The target is immunity protein 8 of a polymorphic toxin system from Bradyrhizobium, or possibly one domain of it. The site considered here combines strands, a helical stretch and adjoining loops.

Target sequence: MNNKPTVARVPQVESMANFKITLARIEMISPNERGEDMGLTFRFDRDQTSFTLPIFLNSREFDDTEMVKVARSKLHDAFKQLYSQCEDWQLSDDERRELARLNVRPNTLVP

Starting nanobody (VHH) sequence: QVQLQESGGGLEQPGGSLRLSCATSGVTISNVYLGWYRQAPGKQRELVATFNREGEANYADFVEGRFTISRDNAKNTVYLQMNGLRPEDTAVYYCHALELDSYTLDADGYWGQGTQVTVSS

Folding the sequences together gives this model.
Amino acid sequence: MNNKPTVARVPQVESMANFKITLARIEMISPNERGEDMGLTFRFDRDQTSFTLPIFLNSREFDDTEMVKVARSKLHDAFKQLYSQCEDWQLSDDERRELARLNVRPNTLVP
Amino acid sequence: QVQLQESGGGLEQPGGSLRLSCATSGVTISNVYLGWYRQAPGKQRELVATFNREGEANYADFVEGRFTISRDNAKNTVYLQMNGLRPEDTAVYYCHALELDSYTLDADGYWGQGTQVTVSS
């Protein structure tokens, strides 16, 4: 009869590795309703997190050689806004401790 | 060190053809975003064609199907085939490479010295 010990697992904090950021696509397209005629799609990869984010530009507003710089600025503004909107989603230290306490396996003895 | 060297420019008649080449060293062209730009006298440098890392090409509207970007990974060389040339295509043409991997979002990238294309009759 195989007895597997039950080990209480406290999730190890993941390494905060940087995202790998690549430029996946540049598209010169017919202008949309806002006059945007250029799209740059960035790809972000880190372990189990992967996403893409398209940035649309109006090429009449900048020198074409500046398109990546302009797109990066829009990305920054978008991330700053999203960070602000999601700020309350972060668990406090007390909340993290409480969630860890509730997930303790029954074989973890309390004196 | 990354180096880009354009060649193949010259004088052509309207309706003529030229093939531009961009020899690259210090980078593997399948690992970068590549583009052709042009700068006419008194104008700013403008994007002509791009070649993404997956081999997809994209062109400015003014190209109107006349130009084709391509690459030869074994020769580390990018090409711009220019057909149906017009006087307004007269410009210095530049090759550009962007290395946007990881923590470097360097928007400046690497530029060649340029090759002159002149279309007149």
């Amino acid at each position: 009869m195989n007895n597997k010990p039950t080990v209480a697992r406290v999730p190890q904090v993941e390494s905060m590795a940087n995202f790998k950021i690549t430029l996946a696509r540049i598209e010169m397209i017919s202008p949309n309703e806002r006059g945007e005629d250029m799209g740059l799609t960035f790809r972000f990869d880190r372990d189990q997190t992967s996403f893409t984010l398209p940035i649309f530009l109006n090429s009449r507003e900048f020198d074409d050689t500046e398109m990546v710089k302009v797109a990066r600025s829009k990305l920054h503004d978008a991330f700053k806004q999203l960070y602000s909107q999601c700020e309350d989603w972060q668990l406090s230290d007390d909340e993290r401790r409480e969630l860890a306490r509730l997930n303790v396996r029954p074989n973890t003895l309390v004196p | 060190q990354v180096q880009l060297q354009e060649s193949g420019g010259g004088l052509e008649q309207p309706g003529g053809s030229l093939r531009l080449s961009c020899a690259t060293s210090g980078v593997t062209i399948s690992n970068v975003y590549l583009g052709w730009y042009r700068q006419a006298p008194g104008k700013q440098r403008e994007l002509v064609a791009t070649f993404n890392r997956e081999g997809e090409a994209n062109y400015a509207d003014f190209v109107e199907g006349r130009f084709t970007i391509s690459r030869d990974n074994a020769k580390n060389t990018v090409y711009l085939q220019m057909n149906g040339l017009r006087p307004e295509d007269t410009a210095v043409y530049y090759c550009h490479a962007l290395e946007l991997d990881s923590y470097t979002l360097d928007a400046d990238g690497y530029w060649g010295q340029g090759t002159q294309v002149t279309v007149s009759s």

All structures are computer models, and every binding outcome is a prediction drawn from them, not a measurement. Residues are numbered sequentially along each chain, without an antibody numbering scheme. Mutations are always in the binder, and each candidate is built on and compared with the baseline, the best design so far.

## Candidate 1: L98K/Y103W/L105I

These mutations lie in CDR3, the third binding loop. The starting design has no reliable pose, so the original contacts are unknown. With L98K/Y103W/L105I, binding is expected to decrease. The variant is also poorly placed, leaving no structural explanation, and is dropped.

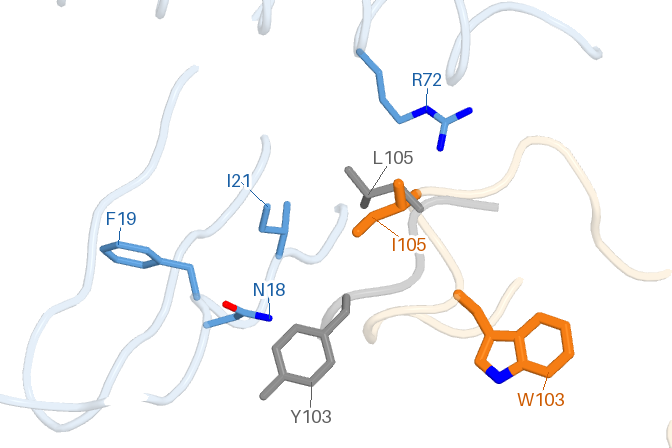
L105I and Y103W near target Asn18, Phe19, Ile21 and Arg72, with old side chains gray, new ones orange and target residues blue. The close-ups each come from a single predicted structure, whose polar contacts are dashed; a bond that most other predictions lack is treated as absent in the text.

## Candidate 2: E54D

Glu54, in CDR2, likewise has no established partner. E54D yields a binder predicted to be about equivalent to the baseline. The shorter acid forms a salt bridge with target Arg25, but this brings no clear gain and the mutation is not kept.

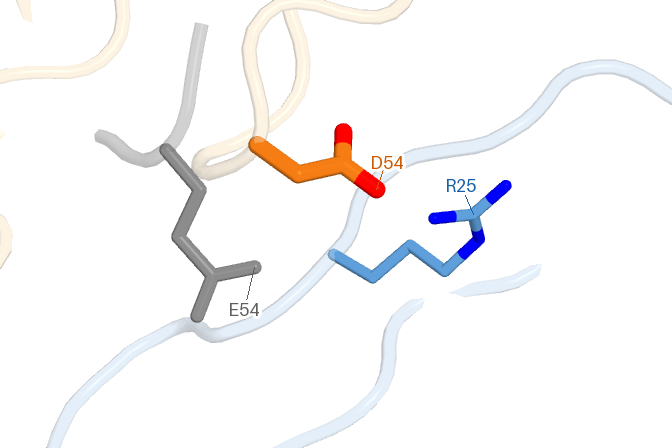
E54D with target Arg25.

## Candidate 3: N58M/L105Y

Asn58 in CDR2 and Leu105 in CDR3 have no defined contacts yet. Against the target, N58M/L105Y is predicted to perform worse than the baseline. No dependable pose emerges to show why, and both mutations are discarded.

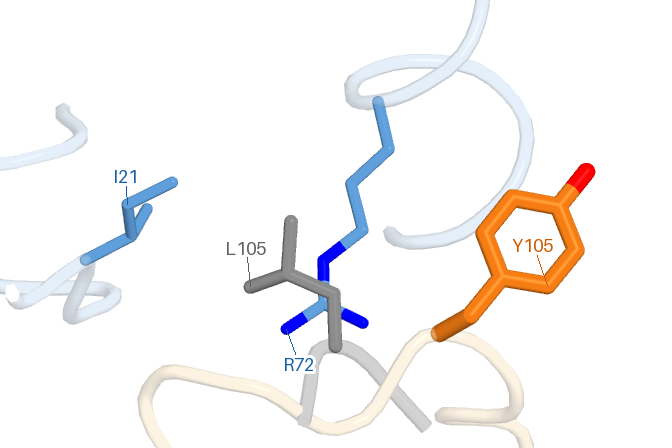
L105Y near target Ile21 and Arg72.

## Candidate 4: Y103T

This replaces CDR3's Tyr103, whose contacts are unknown, with a small polar residue. After Y103T, the binder is expected to hold on about as tightly as before. Thr103 finds no lasting partner, suggesting that the ring is dispensable. The baseline stays.

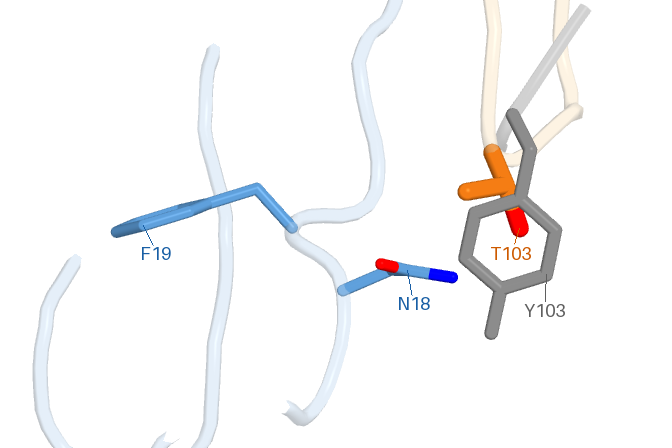
Y103T near target Asn18 and Phe19.

## Candidate 5: R53P/Y103D

Arg53 in CDR2 and Tyr103 change together, still without a trustworthy starting pose. In this variant, predicted recognition of the target is better, and it becomes the baseline.

Pro53 makes no consistent contact, while Asp103 only grazes target Asn18, Phe19 and Ile21. Removing a positive charge near the target's Arg25 might help, but the contacts do not explain the gain or assign it to either mutation.

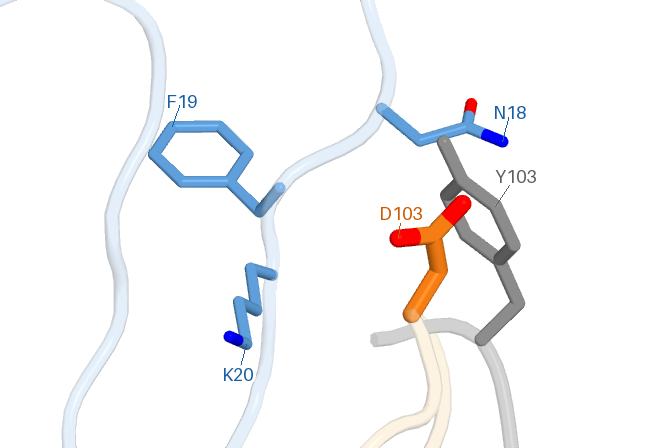
Y103D with target Asn18, Phe19 and Lys20.

## Candidate 6: Y33L

Tyr33, in CDR1, lies against target Leu23, Arg25 and Ile26 and hydrogen-bonds to the Ile26 backbone. The Y33L change seems to help predicted binding and is carried forward.

Leu33 keeps the hydrophobic contacts with Leu23 and Ile26. Binder Thr50 now bonds to the Ile26 backbone and framework Tyr37 reaches target Met67, although binder Asn58 loses target Met28. A smaller side chain probably lets the surfaces settle together better.

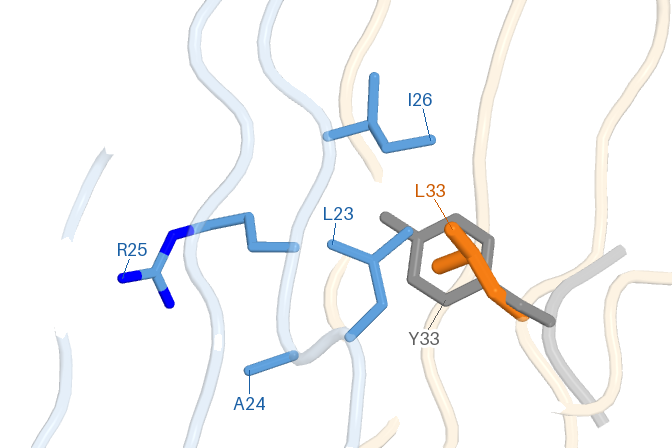
Y33L with target Leu23, Ala24, Arg25 and Ile26.

## Candidate 7: P53M/E54D/A57S

In CDR2, Pro53 and Ala57 have no persistent contacts, and Glu54 just brushes target Ala24. With P53M/E54D/A57S, binding is expected to increase, so all three are kept.

Met53 forms a backbone hydrogen bond with target Ala24, plausibly because it has the amide hydrogen that proline lacks. Asp54 pairs with target Arg25, while Ser57 stays unengaged. Binder Asn52 shifts its hydrogen bond from target Ala24 to Ile26, and Asn58 bonds to the target's Met28 backbone. E54D alone was neutral earlier, so credit belongs to the combination.

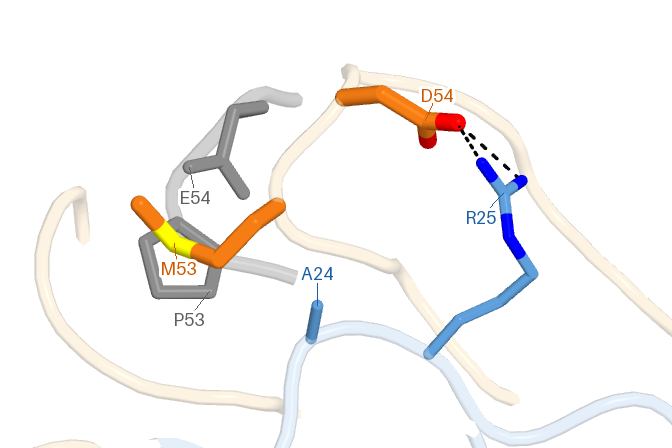
E54D and P53M with target Ala24 and Arg25.

## Candidate 8: L33Y/S102Y

Leu33 rests on target Leu23, Arg25 and Ile26. Ser102, in CDR3, contacts target Lys20 and Ile21 and hydrogen-bonds to the latter's backbone. L33Y/S102Y yields a binder predicted to be much looser, and is rejected.

Tyr33 retains only Ile26, and Tyr102 touches Ile21 without the hydrogen bonds. Binder Tyr37 and Leu98 also lose target Met67 and Leu23, respectively. Undoing Y33L probably contributes, though the second ring may add to the cost.

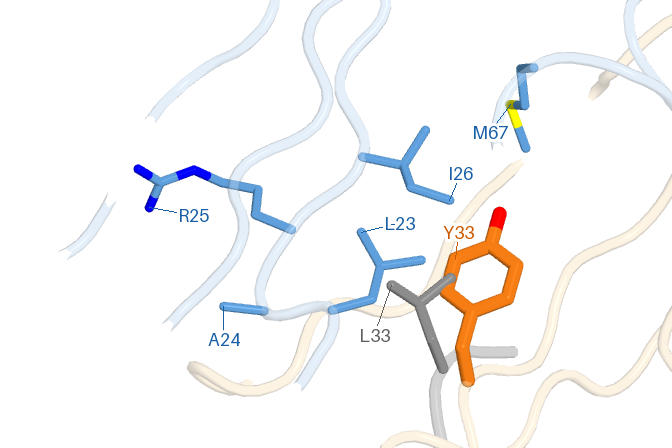
L33Y with target Leu23, Ala24, Arg25, Ile26 and Met67.

## Candidate 9: N58K/S102F/A107I

Asn58 contacts target Glu27 and Met28, bonding to the Met28 backbone. Ser102 bonds to target Ile21, and CDR3's Ala107 sits against target Val68 and Lys69. This variant is predicted to perform far worse and is set aside.

It has no convincing pose. Lost hydrogen bonds or crowding by larger side chains could each be responsible.

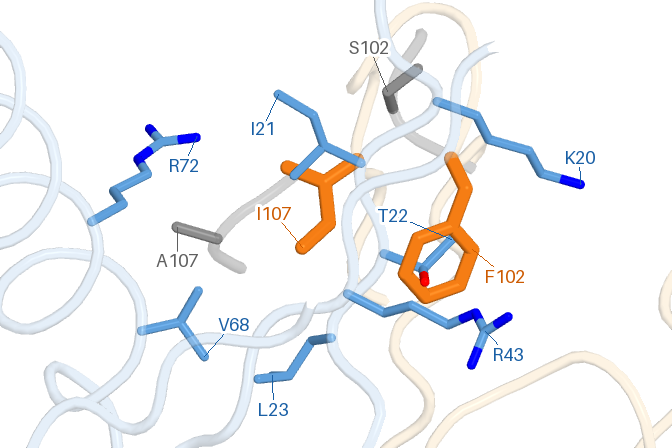
A107I and S102F laid onto the baseline's pose, with target residues including Lys20, Ile21, Val68 and Arg72.

## Candidate 10: T28D/E99V/L105V

Thr28 in CDR1 and Glu99 in CDR3 have no regular partners. Leu105 contacts target Phe42, and its backbone bonds to target Arg72. After T28D/E99V/L105V, the binder is expected to hold on more tightly, making this the new baseline.

Asp28 and Val99 remain unengaged. Val105 preserves the leucine's contacts and adds a backbone hydrogen bond with target Ile21. Binder Asp103 now bonds to target Asn18 and the Ile21 backbone, Leu98 moves from target Leu23 to Val68, and Ser102 disengages. Valine favors extended backbones and may help CDR3 align with the target strand, though no mutation is tested alone.

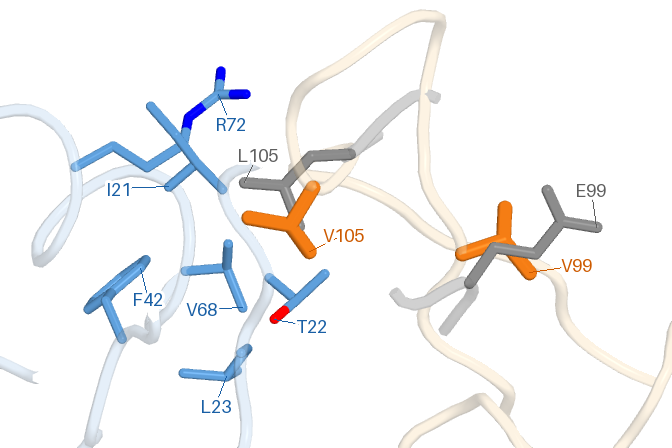
L105V and E99V with target Ile21, Thr22, Leu23, Phe42, Val68 and Arg72.

## Candidate 11: D101I/S102Y

Neither Asp101 nor Ser102 in CDR3 now touches the target consistently. In the D101I/S102Y variant, predicted recognition is essentially intact. The new residues are equally unengaged, which probably explains why their bulk is tolerated. Binder Val105 gains target Leu23 while Asp103 loses its bond to target Asn18. The baseline is unchanged.

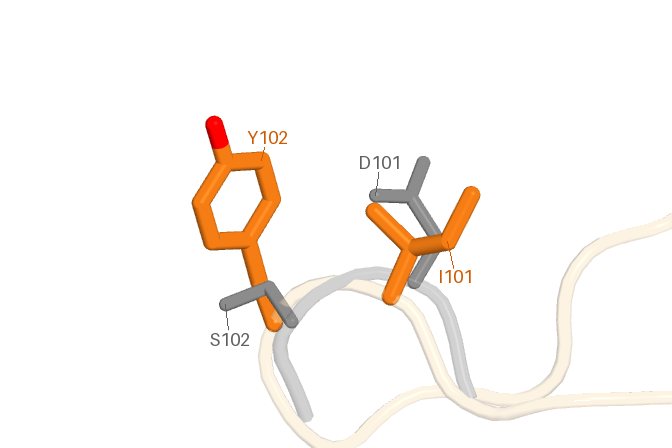
S102Y and D101I, with no target residue close enough to be drawn.

## Candidate 12: E56R

Glu56, in CDR2, makes glancing contact with target Arg25. The E56R change seems to hurt predicted binding and is not adopted.

Arg56 finds no stable partner, and binder Asp103 loses its bonds to target Asn18 and Ile21. Reversing the charge beside Arg25 likely replaces attraction with repulsion, so even a marginal contact may matter.

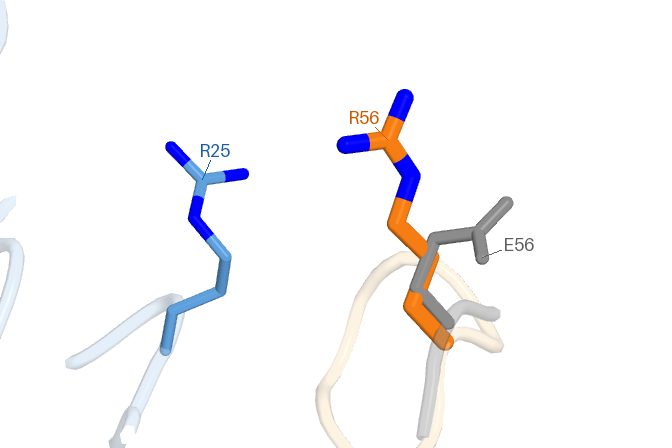
E56R with target Arg25.

## Candidate 13: L33W/L98E/A107M

Leu33 contacts target Leu23, Arg25 and Ile26, Leu98 contacts target Val68, and Ala107 contacts target Lys69. With L33W/L98E/A107M, binding is expected to decrease, and the baseline stands.

Trp33 keeps the same partners, Glu98 lies on Leu23 and Val68, and Met107 reaches target Leu23, Phe42 and Arg72. However, binder Tyr37 loses target Met67, and Asp103 loses its hydrogen bonds. Added bulk may displace the binder, and an acid probably suits those hydrophobic neighbors poorly.

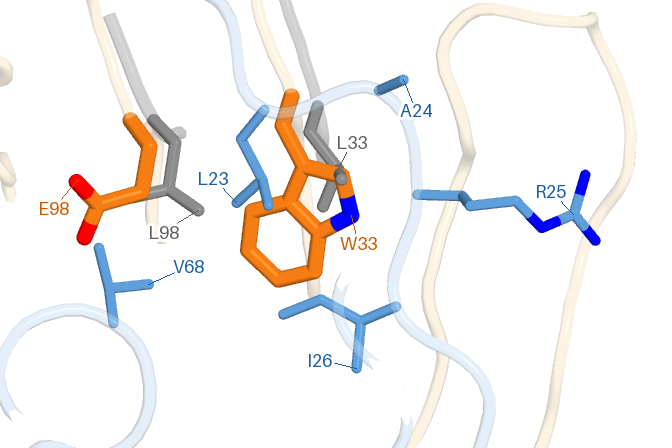
L33W and L98E with target Leu23, Ala24, Arg25, Ile26 and Val68.

## Candidate 14: L33W/D54Q/N58L

Leu33 covers target Leu23, Arg25 and Ile26, Asp54 pairs with Arg25, and Asn58 bonds to the target's Met28 backbone. L33W/D54Q/N58L yields a far looser binder in the prediction and is discarded.

No reliable pose remains. Glutamine cannot form a salt bridge, leucine's side chain cannot hydrogen-bond, and tryptophan adds bulk, but their separate costs are unknown.

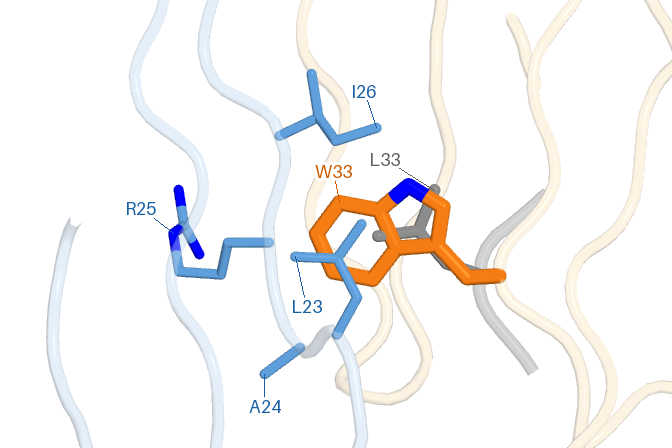
L33W laid onto the baseline's pose, with target Leu23, Ala24, Arg25 and Ile26.

## Candidate 15: N58W/T104I

Asn58 engages target Glu27 and Met28, while CDR3's Thr104 rests on target Ile21. N58W/T104I is predicted to perform much worse and is dropped.

This variant cannot be placed with confidence either. Every replacement of Asn58 has accompanied a setback, suggesting that its compact amide matters, although it never changes alone.

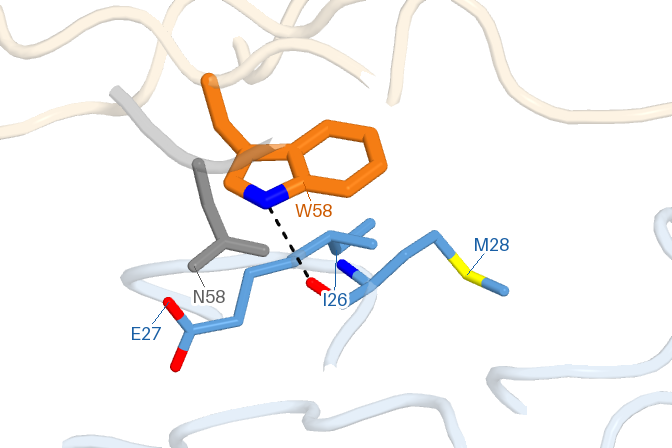
N58W near target Ile26, Glu27 and Met28.

## Candidate 16: D106A

Asp106, in CDR3, lightly touches target Val68 and Arg72. After D106A, the binder is expected to hold on more loosely, so aspartate stays. Ala106 only skims Arg72. The acid may offer attraction to that arginine even without a salt bridge.

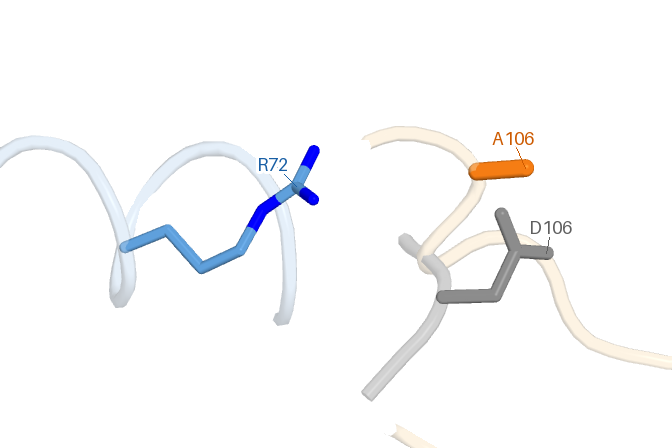
D106A with target Arg72.

## What the target favors

The best design overall is candidate 10, which carries T28D/Y33L/R53M/E54D/A57S/E99V/Y103D/L105V. It is predicted to bind far better than the start, with moderate confidence in the modeled interface.

Final sequence: QVQLQESGGGLEQPGGSLRLSCATSGVDISNVLLGWYRQAPGKQRELVATFNMDGESNYADFVEGRFTISRDNAKNTVYLQMNGLRPEDTAVYYCHALVLDSDTVDADGYWGQGTQVTVSS

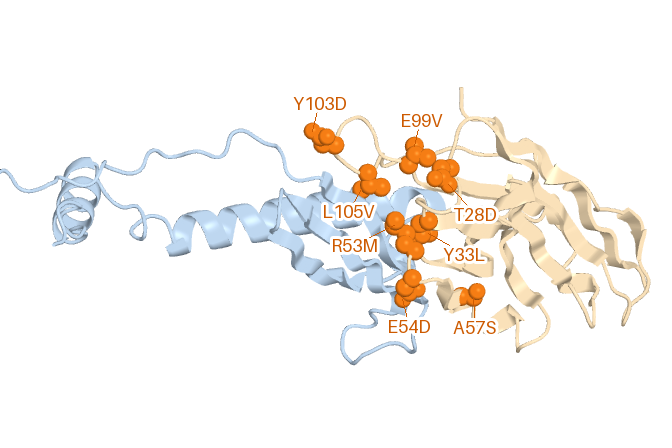
The final complex, with the target pale blue, the binder pale orange and side chains that differ from the start as orange spheres.

The predictions favor a binder that hydrogen-bonds along the target's backbone from Ile21 to Met28. Binder Asp103 and Val105 engage Ile21, Met53 engages Ala24, Thr50 and Asn52 engage Ile26, and Asn58 engages Met28. This argues for small polar residues at 50, 52 and 58, and probably against proline at 53.

Modest hydrophobic side chains suit the packing positions: Leu33 on target Leu23 and Ile26, Leu98 on Val68, Val105 on Phe42 and Ala107 on Lys69. The binder's framework Tyr37, Arg45, Leu47 and Trp111 cover the target helix around Asp64, Thr65 and Met67, though they go untested. Acids are favored at binder positions 54 and 56 near target Arg25, and at 106 near Arg72.

The predictions discourage aromatic bulk at 33, positive charge at 56 and removing the acid at 106. Less certainly, since these changes come only in combinations, they also discourage replacing Asn58, charging position 98 or enlarging Ala107.